# Side-chain edits in a nanobody against a CopG-domain protein

The nanobody covers a long, exposed loop and neighbouring helix faces of a ribbon-helix-helix CopG domain-containing protein from Chromatiaceae. All structures and binding outcomes here come from computation, and none is measured.

Target sequence, possibly one domain of the protein: MKTTVRMTSAMRESLRNAAKAYGGKGKSRWVREALEALNADDPCLTTVGHGESAFVPECSDQVILGPGDSDLLEQMVARIRKQDPLAEGVQSQILRAAIRGRLQRST

Starting nanobody: DVQLVESGGGLVQPGGSLRLSCAYSGSSFSISAMDWYRQAPGKERELVAGIFRRGSTKADSTNYADSVKGRFTISRDSAKNTVYLQMNSLKPEDTAVYYCNAFGRVSGRAQYYWGQGTQVTVSS

Folding the sequences together gives this model.
């Protein structure tokens, strides 16, 4: 499943640079691993939205999620929407938090 | 509601030091991260340093902008509901208004609060 992630140019560059070691389809694999790490490290999703009070995503990137990771993402979205039914952009927020978390761990 | 009060700004010579404080209050808000941002005249507001917890870990995690690594240190005193930014080896390019930002989720909703800012001026 293709998924669009809204992000800044800086995050897109950092993501693409971090994924270079994975080869041609490495970006999607890198992001899937980041999503799984977010679930393990922050199951209550307390970091989703952190640093985003004035966030203006001017770019996007596409990632391919397998069935297991698509289900995981949908469950995470549902957890947030159960508490905040009017939440918008939650899927991209979750994926950005996953990407940020893995990038911070790499540095 | 959460209220943030910054203090500790001022005029300092290059190479000098300042310590900024951000005191927060509000018993109903679950704060998971505290950040310092700065904004110089004519520039966009940028992240300087952040301190946050992920899940139930015992230790805070921190991050820093590349321009301040090794010079600035963020820390938290949870007993006093205060976050500090120790700024050493100050340079003229550190001149800005520094803002405290609190983040947390309340009933699944992301909440962001800003202080009013404190001026830091680094000049001969």
């Amino acid at each position: 499943m293709k998924t669009t992630v809204r992000m800044t140019s800086a995050m897109r560059e950092s993501l693409r640079n971090a994924a270079k070691a994975y080869g041609g389809k490495g970006k999607s694999r890198w992001v899937r691993e980041a999503l799984e790490a977010l679930n393990a490290d922050d199951p209550c999703l307390t970091t989703v939205g952190h640093g985003e009070s004035a966030f203006v995503p001017e770019c996007s990137d596409q990632v391919i999620l397998g069935p297991g990771d698509s289900d995981l993402l949908e469950q995470m979205v549902a957890r947030i929407r159960k508490q905040d039914p009017l939440a918008e952009g939650v899927q991209s927020q979750i994926l950005r938090a996953a990407i940020r978390g893995r990038l911070q761990r790499s540095t | 509601d959460v209220q943030l009060v910054e203090s500790g700004g001022g005029l300092v010579q290059p190479g000098g030091s300042l310590r900024l404080s951000c005191a927060y209050s509000g018993s109903s808000f679950s704060i998971s991260a505290m950040d310092w941002y700065r904004q110089a005249p004519g520039k966009e507001r940028e992240l300087v340093a952040g301190i946050f917890r992920r899940g139930s870990t015992k230790a805070d995690s921190t991050n820093y902008a590349d321009s301040v690594k090794g010079r600035f240190t963020i820390s938290r005193d949870s007993a006093k509901n205060t976050v500090y930014l120790q700024m050493n080896s100050l340079k003229p390019e550190d001149t800005a208004v520094y803002y405290c930002n609190a983040f947390g989720r309340v009933s699944g909703r992301a909440q962001y609060y800003w202080g009013q800012g404190t001026q830091v001026t680094v000049s001969s």

Numbering runs sequentially along each chain, without an antibody numbering scheme. Edits are always in the binder, and each mutant is built on and compared with the running best, initially the starting nanobody.

## F to V at position 52, R to M at 105, Y to L at 112

Binder F52, in CDR2, rests against target H50 and Q104. In CDR3, R105 hydrogen-bonds to the target's V48 backbone, while Y112 bonds to its G49 backbone and lies against G49, E52 and S53. The modelled interaction gets weaker, and the mutant has no reliable placement. Removing two hydrogen-bonding side chains at once may contribute.

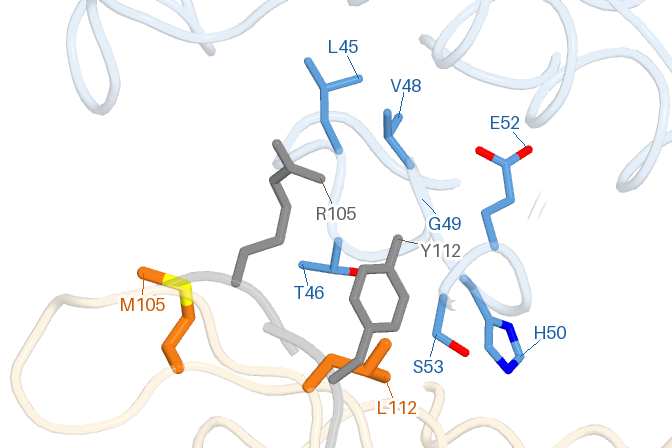
Y to L at 112 and R to M at 105, overlaid on the earlier pose near target V48, G49 and S53, with old side chains gray, new ones orange and target residues blue. Dashes in these pictures mark polar contacts in a single prediction; the text goes by what most predictions agree on, which may be fewer bonds.

## R to L at position 105, R to K at 109, Y to K at 112

Binder R105 and Y112 hold the target loop's backbone, and R109, also in CDR3, forms a salt bridge with target D84. This set weakens the modelled interaction and leaves the pose uncertain. Lysine preserves the charge at 109, but leucine cannot supply arginine's hydrogen bond at 105.

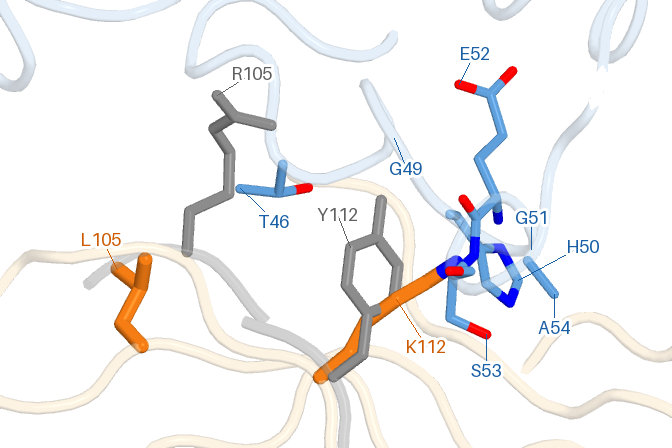
Y to K at 112 and R to L at 105, overlaid on the earlier pose near target T46, G49 and S53.

## G to F at position 55, S to M at 107, G to A at 108

Binder G55, in CDR2, grazes target D41, D42 and T46. In CDR3, S107 and G108 skim target Q83 and D84, with G108 also near I80. The modelled interaction is weaker, without a settled pose. Phenylalanine may crowd position 55, though its effect is not isolated.

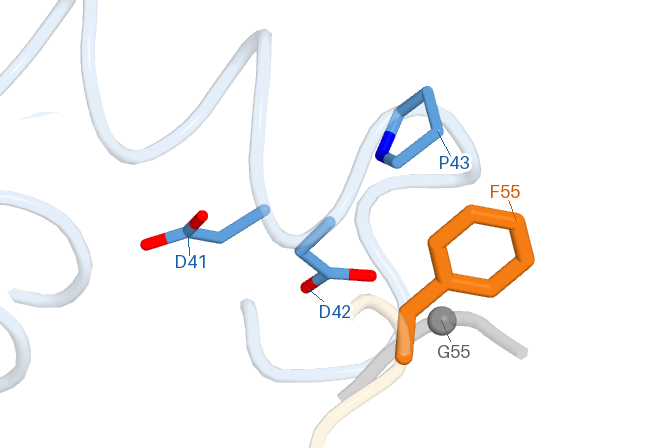
G to F at 55, with target D41, D42 and P43.

## G to H at position 108

Binder G108 only brushes target I80, Q83 and D84. Histidine alone makes the modelled interaction weaker, and no dependable pose emerges. Its polar ring may be a poor match beside the target's I80.

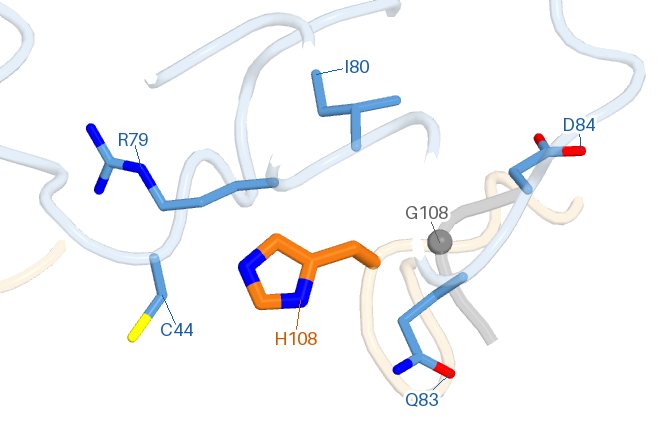
G to H at 108, with target R79, I80 and Q83.

## S to A at position 32, G to D at 55, R to I at 109

Binder S32, in CDR1, hydrogen-bonds to the target's T46 backbone, G55 lies near target D41 and D42, and R109 pairs with target D84. The result is a weaker modelled interaction with no clear pose. Aspartate at 55 plausibly suffers beside two acidic target residues.

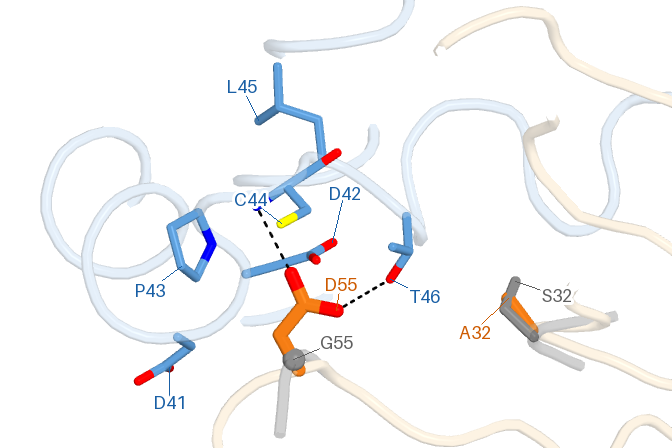
G to D at 55 and S to A at 32, with target D41, D42 and T46.

## S to N at position 32, F to D at 103, Y to A at 112

Binder F103, in CDR3, covers target T47, G49 and H50, while S32 and Y112 bond to the same loop's backbone. The modelled interaction weakens, and the binder's position is unresolved. Replacing a ring with a carboxylate at 103 probably sacrifices useful nonpolar packing.

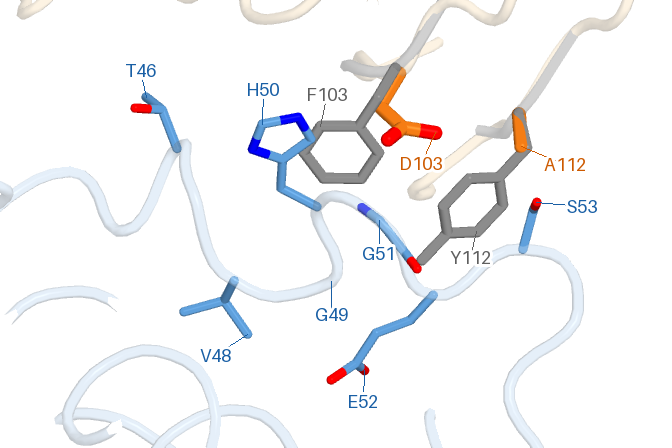
F to D at 103 and Y to A at 112, overlaid on the earlier pose near target G49, H50 and S53.

## R to G at position 54, G to R at 55, S to R at 56

In CDR2, binder R54 forms a salt bridge with target D41 and leans on T47, though close to the like-charged target R105. Binder G55 touches lightly, and S56 has no lasting contact. Here the modelled interaction gets weaker, with no trustworthy pose. Arginines further along the loop apparently cannot make up for the side chains replaced.

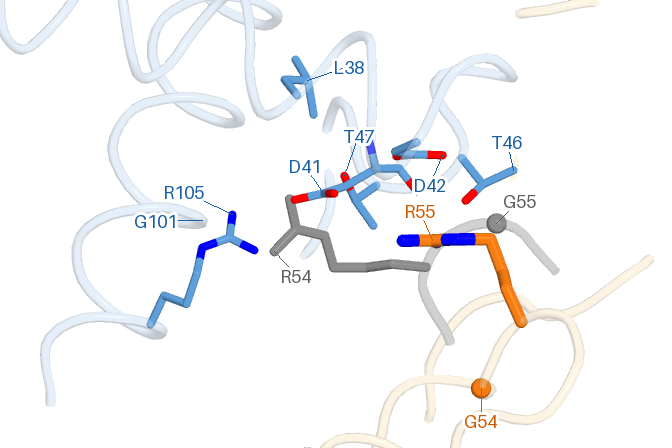
R to G at 54 and G to R at 55, overlaid on the earlier pose near target D41, D42 and T47.

## R to S at position 53, S to F at 107, Y to W at 112

Binder R53, in CDR2, grazes target T46 and T47, S107 skims target Q83 and D84, and Y112 lies along the target loop. A weaker modelled interaction follows. With no firm pose, the contacts do not identify a cause.

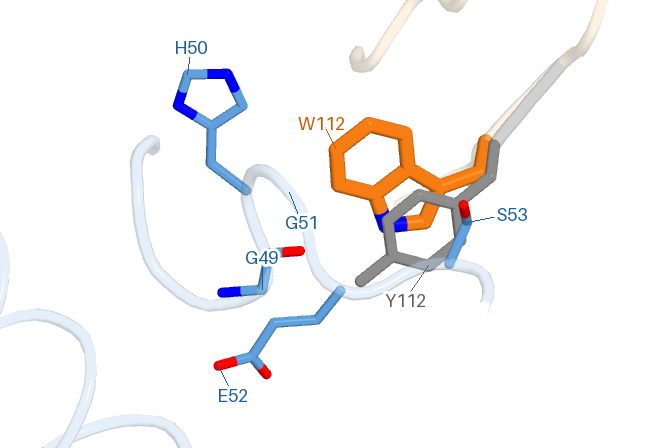
Y to W at 112, overlaid on the earlier pose near target G49, E52 and S53.

## S to T at position 32, G to Y at 108, Y to I at 112

Binder S32 and Y112 bond to the target backbone at T46 and G49, while G108 hardly reaches target I80, Q83 and D84. The modelled interaction gets stronger, and this mutant becomes the running best.

Binder Y108 now packs against target C44, L45, R79, I80 and Q83, spanning loop and helix. T32 and I112 make only light contact, and R109 leaves target D84. Framework Y37 gains hydrogen bonds to the target's E52 and S53 backbone and rests on A54. The new aromatic packing plausibly outweighs the lost bonds, although the three edits cannot be separated.

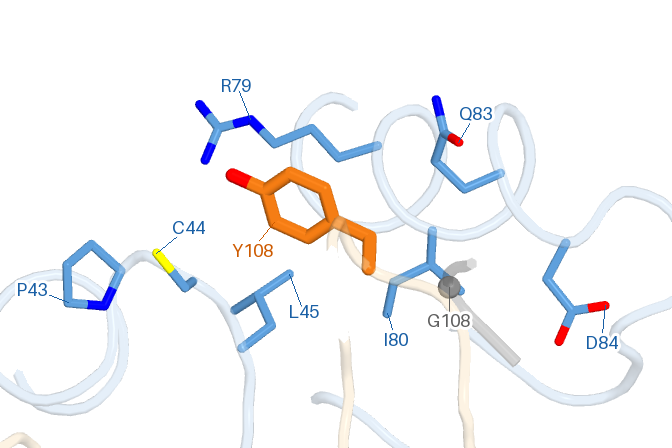
G to Y at 108, with target C44, L45, R79, I80 and Q83.

## F to T at position 52, N to H at 101, Y to R at 108

Binder F52 contacts target H50 and Q104, N101 in CDR3 brushes target S53, and Y108 fills the patch between target loop and helix. The modelled interaction becomes much weaker, with no reliable pose. Arginine at 108 would put positive charge beside target R79, one possible cause.

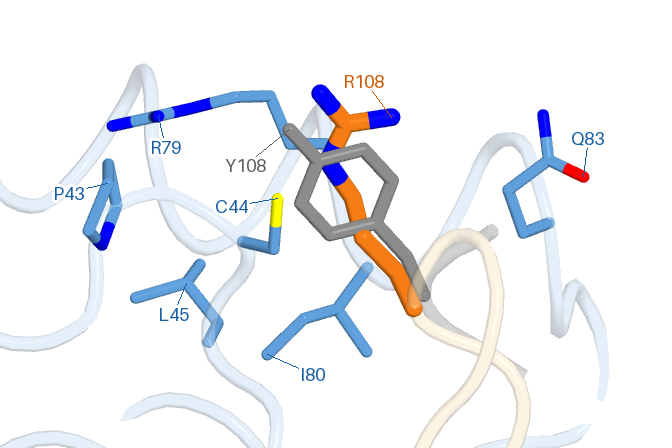
Y to R at 108, with target L45, R79 and I80.

## T to E at position 32, I to F at 51, F to L at 52

Binder T32 grazes target T46, I51 in CDR2 has no steady target contact, and F52 meets target H50 and Q104. These edits weaken the modelled interaction greatly and leave the placement in doubt. The contacts do not explain why, though added bulk at 51 could disturb the nanobody's own packing.

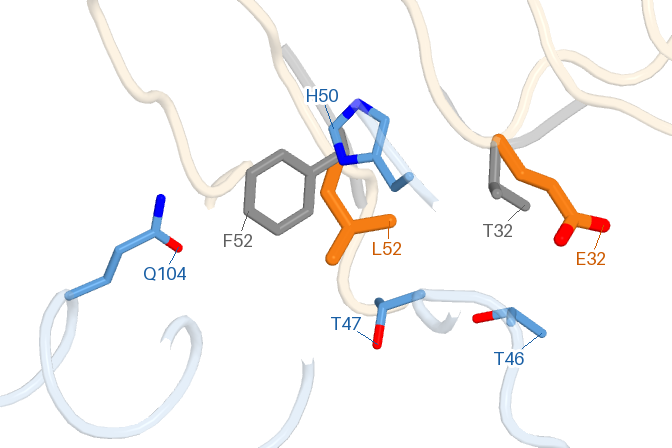
F to L at 52 and T to E at 32, overlaid on the earlier pose near target T46, H50 and Q104.

## Y to D at position 108

Binder Y108 sits against target C44, L45, R79, I80 and Q83. With this single edit the modelled interaction is far weaker and the pose indeterminate. Although target R79 offers an opposite charge, a short carboxylate probably cannot replace a ring against L45 and I80.

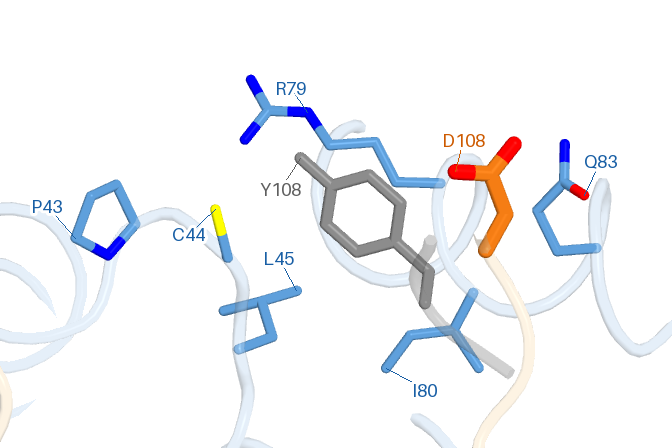
Y to D at 108, overlaid on the earlier pose near target L45, R79 and I80.

## V to K at position 106, Y to G at 108, R to K at 109

In CDR3, binder V106 has no consistent contact, Y108 occupies its patch, and R109 just reaches target Q83. The modelled interaction weakens sharply, and no stable placement is found. Glycine would leave the patch empty, a likely contributor.

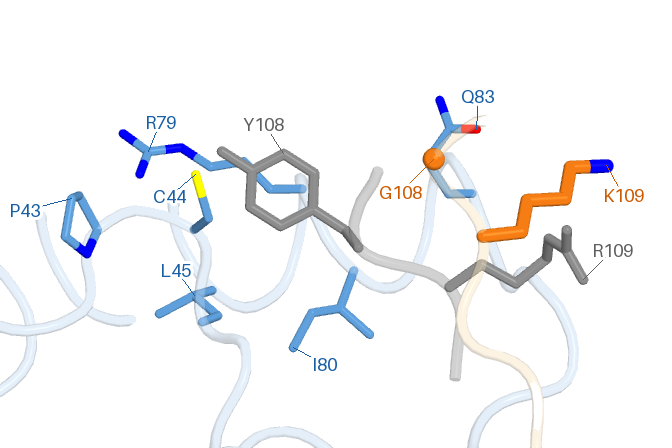
Y to G at 108 and R to K at 109, overlaid on the earlier pose near target L45, I80 and Q83.

## R to Q at position 54, F to G at 103, Y to D at 108

Binder R54 now lies against target T47 and G101, bonding to the latter's backbone. F103 covers target G49 and H50, and Y108 spans loop and helix. The mutant shows a much weaker modelled interaction and no definite pose. Aspartate at 108 is damaging alone, so the other edits cannot be judged.

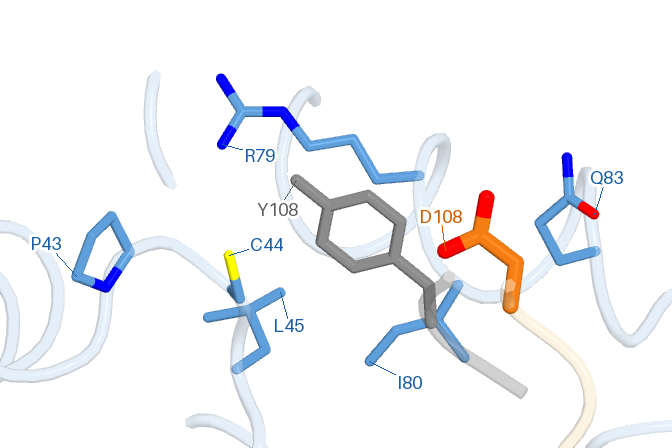
Y to D at 108, overlaid on the earlier pose near target C44, L45 and I80.

## N to V at position 101, Y to M at 108, R to Q at 109

Binder N101 and R109 lightly touch target S53 and Q83, respectively, while Y108 packs around target L45 and I80. The modelled interaction gets far weaker, with the pose unsettled. Methionine is hydrophobic but flexible, so the patch may prefer a rigid, flat ring, although the other edits could contribute.

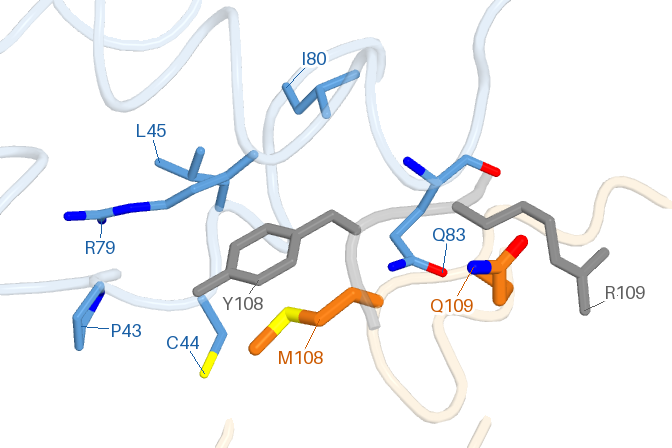
Y to M at 108 and R to Q at 109, overlaid on the earlier pose near target L45, I80 and Q83.

## G to E at position 104

Binder G104, in CDR3, makes no persistent target contact. The modelled interaction gets much stronger, and the edit is carried forward.

E104 has no steady target contact either. Elsewhere, binder I112 settles against target S53, and binder D35 loses its hydrogen bond and packing with target H50. These shifts do not readily explain the gain. Replacing a flexible glycine may help hold CDR3 in a suitable shape.

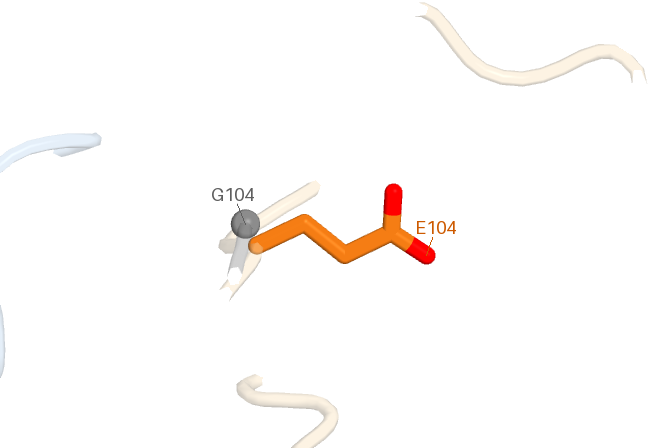
G to E at 104, with no target residue close enough to be drawn.

## F to N at position 52, S to G at 56, Y to F at 108

Binder F52 rests on target H50 and Q104, S56 grazes target D41, and Y108 fills the patch between loop and helix. Together the edits strengthen the modelled interaction, giving a new running best.

Binder N52 still packs on target H50 and now hydrogen-bonds to Q104. G56 forms a backbone-to-backbone hydrogen bond with target D41, perhaps helped by glycine's flexibility. F108 keeps tyrosine's partners, suggesting that the hydroxyl is dispensable. Framework S61 gains contact with target Q104, framework L47 leaves target G51, and binder R54 is no longer close to the like-charged target R105. The new CDR2 bonds are plausible contributors, but no edit is isolated.

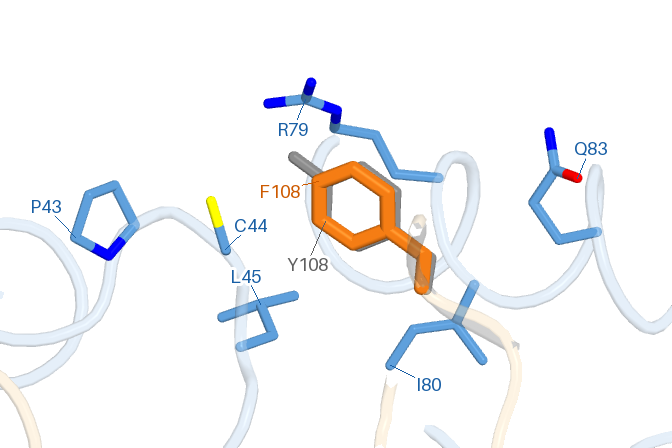
Y to F at 108, with target C44, L45, R79, I80 and Q83.

## N to D at position 101, R to M at 105, F to V at 108

Binder N101 now hydrogen-bonds to target S53. Binder R105 bonds to the target's L45 and V48 backbone and packs along L45, T46 and V48, while F108 occupies the adjacent patch. The modelled interaction is greatly weakened, and no credible pose results. Methionine cannot donate those hydrogen bonds, and valine is probably too short for the patch.

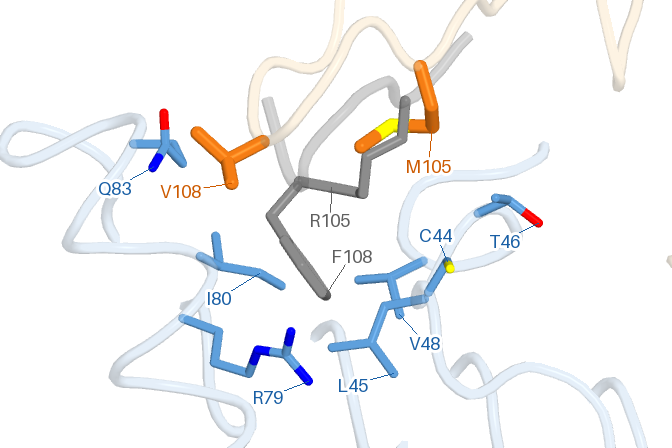
R to M at 105 and F to V at 108, overlaid on the earlier pose near target L45, V48 and I80.

## N to F at position 52, R to S at 54, F to G at 108

Binder N52 bonds to target Q104 and touches H50, R54 packs on target Q104 and bonds to its backbone, and F108 bridges loop and helix. The modelled interaction gets much weaker.

Binder F52 touches both partners without the hydrogen bond, S54 only skims target D41 and T47, and G108 hardly meets the helix. Binder T32, G56 and S61 lose their contacts with target H50, D41 and Q104, respectively. New contacts from binder D35 to target H50, and from binder R105 to target I80 and Q93, apparently cannot compensate.

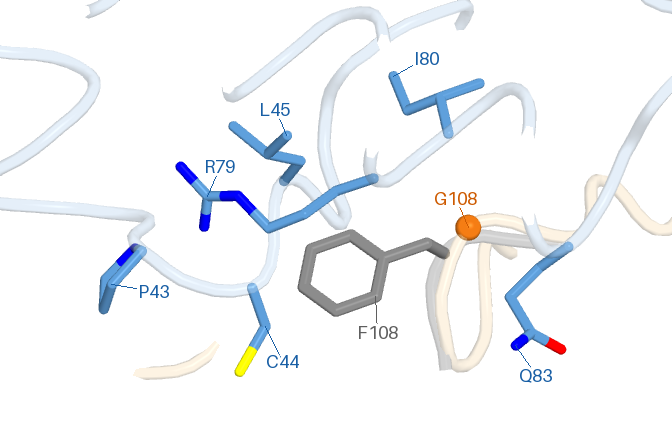
F to G at 108, with target L45, R79, I80 and Q83.

## The overall best design

The best design carries binder T32, N52, G56, E104, F108 and I112. Its modelled interaction is far stronger than the starting nanobody's, and its interface is predicted with confidence.

Final nanobody: DVQLVESGGGLVQPGGSLRLSCAYSGSSFSITAMDWYRQAPGKERELVAGINRRGGTKADSTNYADSVKGRFTISRDSAKNTVYLQMNSLKPEDTAVYYCNAFERVSFRAQIYWGQGTQVTVSS

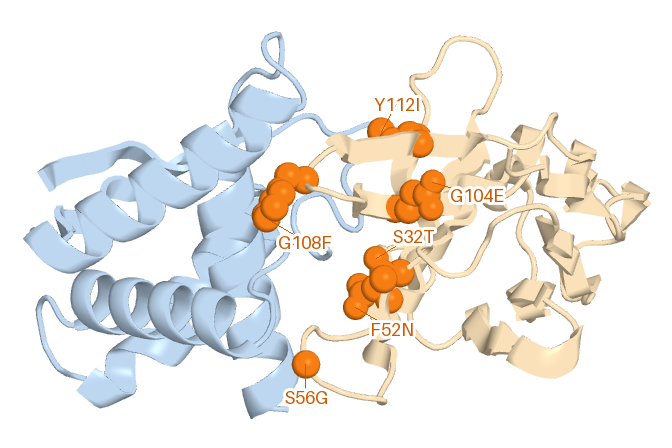
The final complex, with the target pale blue, the binder pale orange and side chains that differ from the start as orange spheres.

## What the predictions favor

The predictions favor phenylalanine or tyrosine at binder position 108, against target C44, L45, R79, I80 and Q83. Mutants with small, charged or aliphatic residues there, or histidine, fare worse. Glutamate at binder 104 is preferred to glycine despite having no steady target contact.

Along the target loop, the favored binder uses R105 to bond to the L45 and V48 backbone and F103 to cover V48 through H50. Polar T32 bonds to target H50, while Y37 and N101 bond around target S53, where I112 and W114 add nonpolar packing. In CDR2, the amide of N52 and the long side chain of R54 engage target Q104, and G56 meets the target's D41 backbone.

The predictions argue against replacing binder R54, F103 or R105, or putting bulk or charge at 55, although these changes appear only alongside other edits.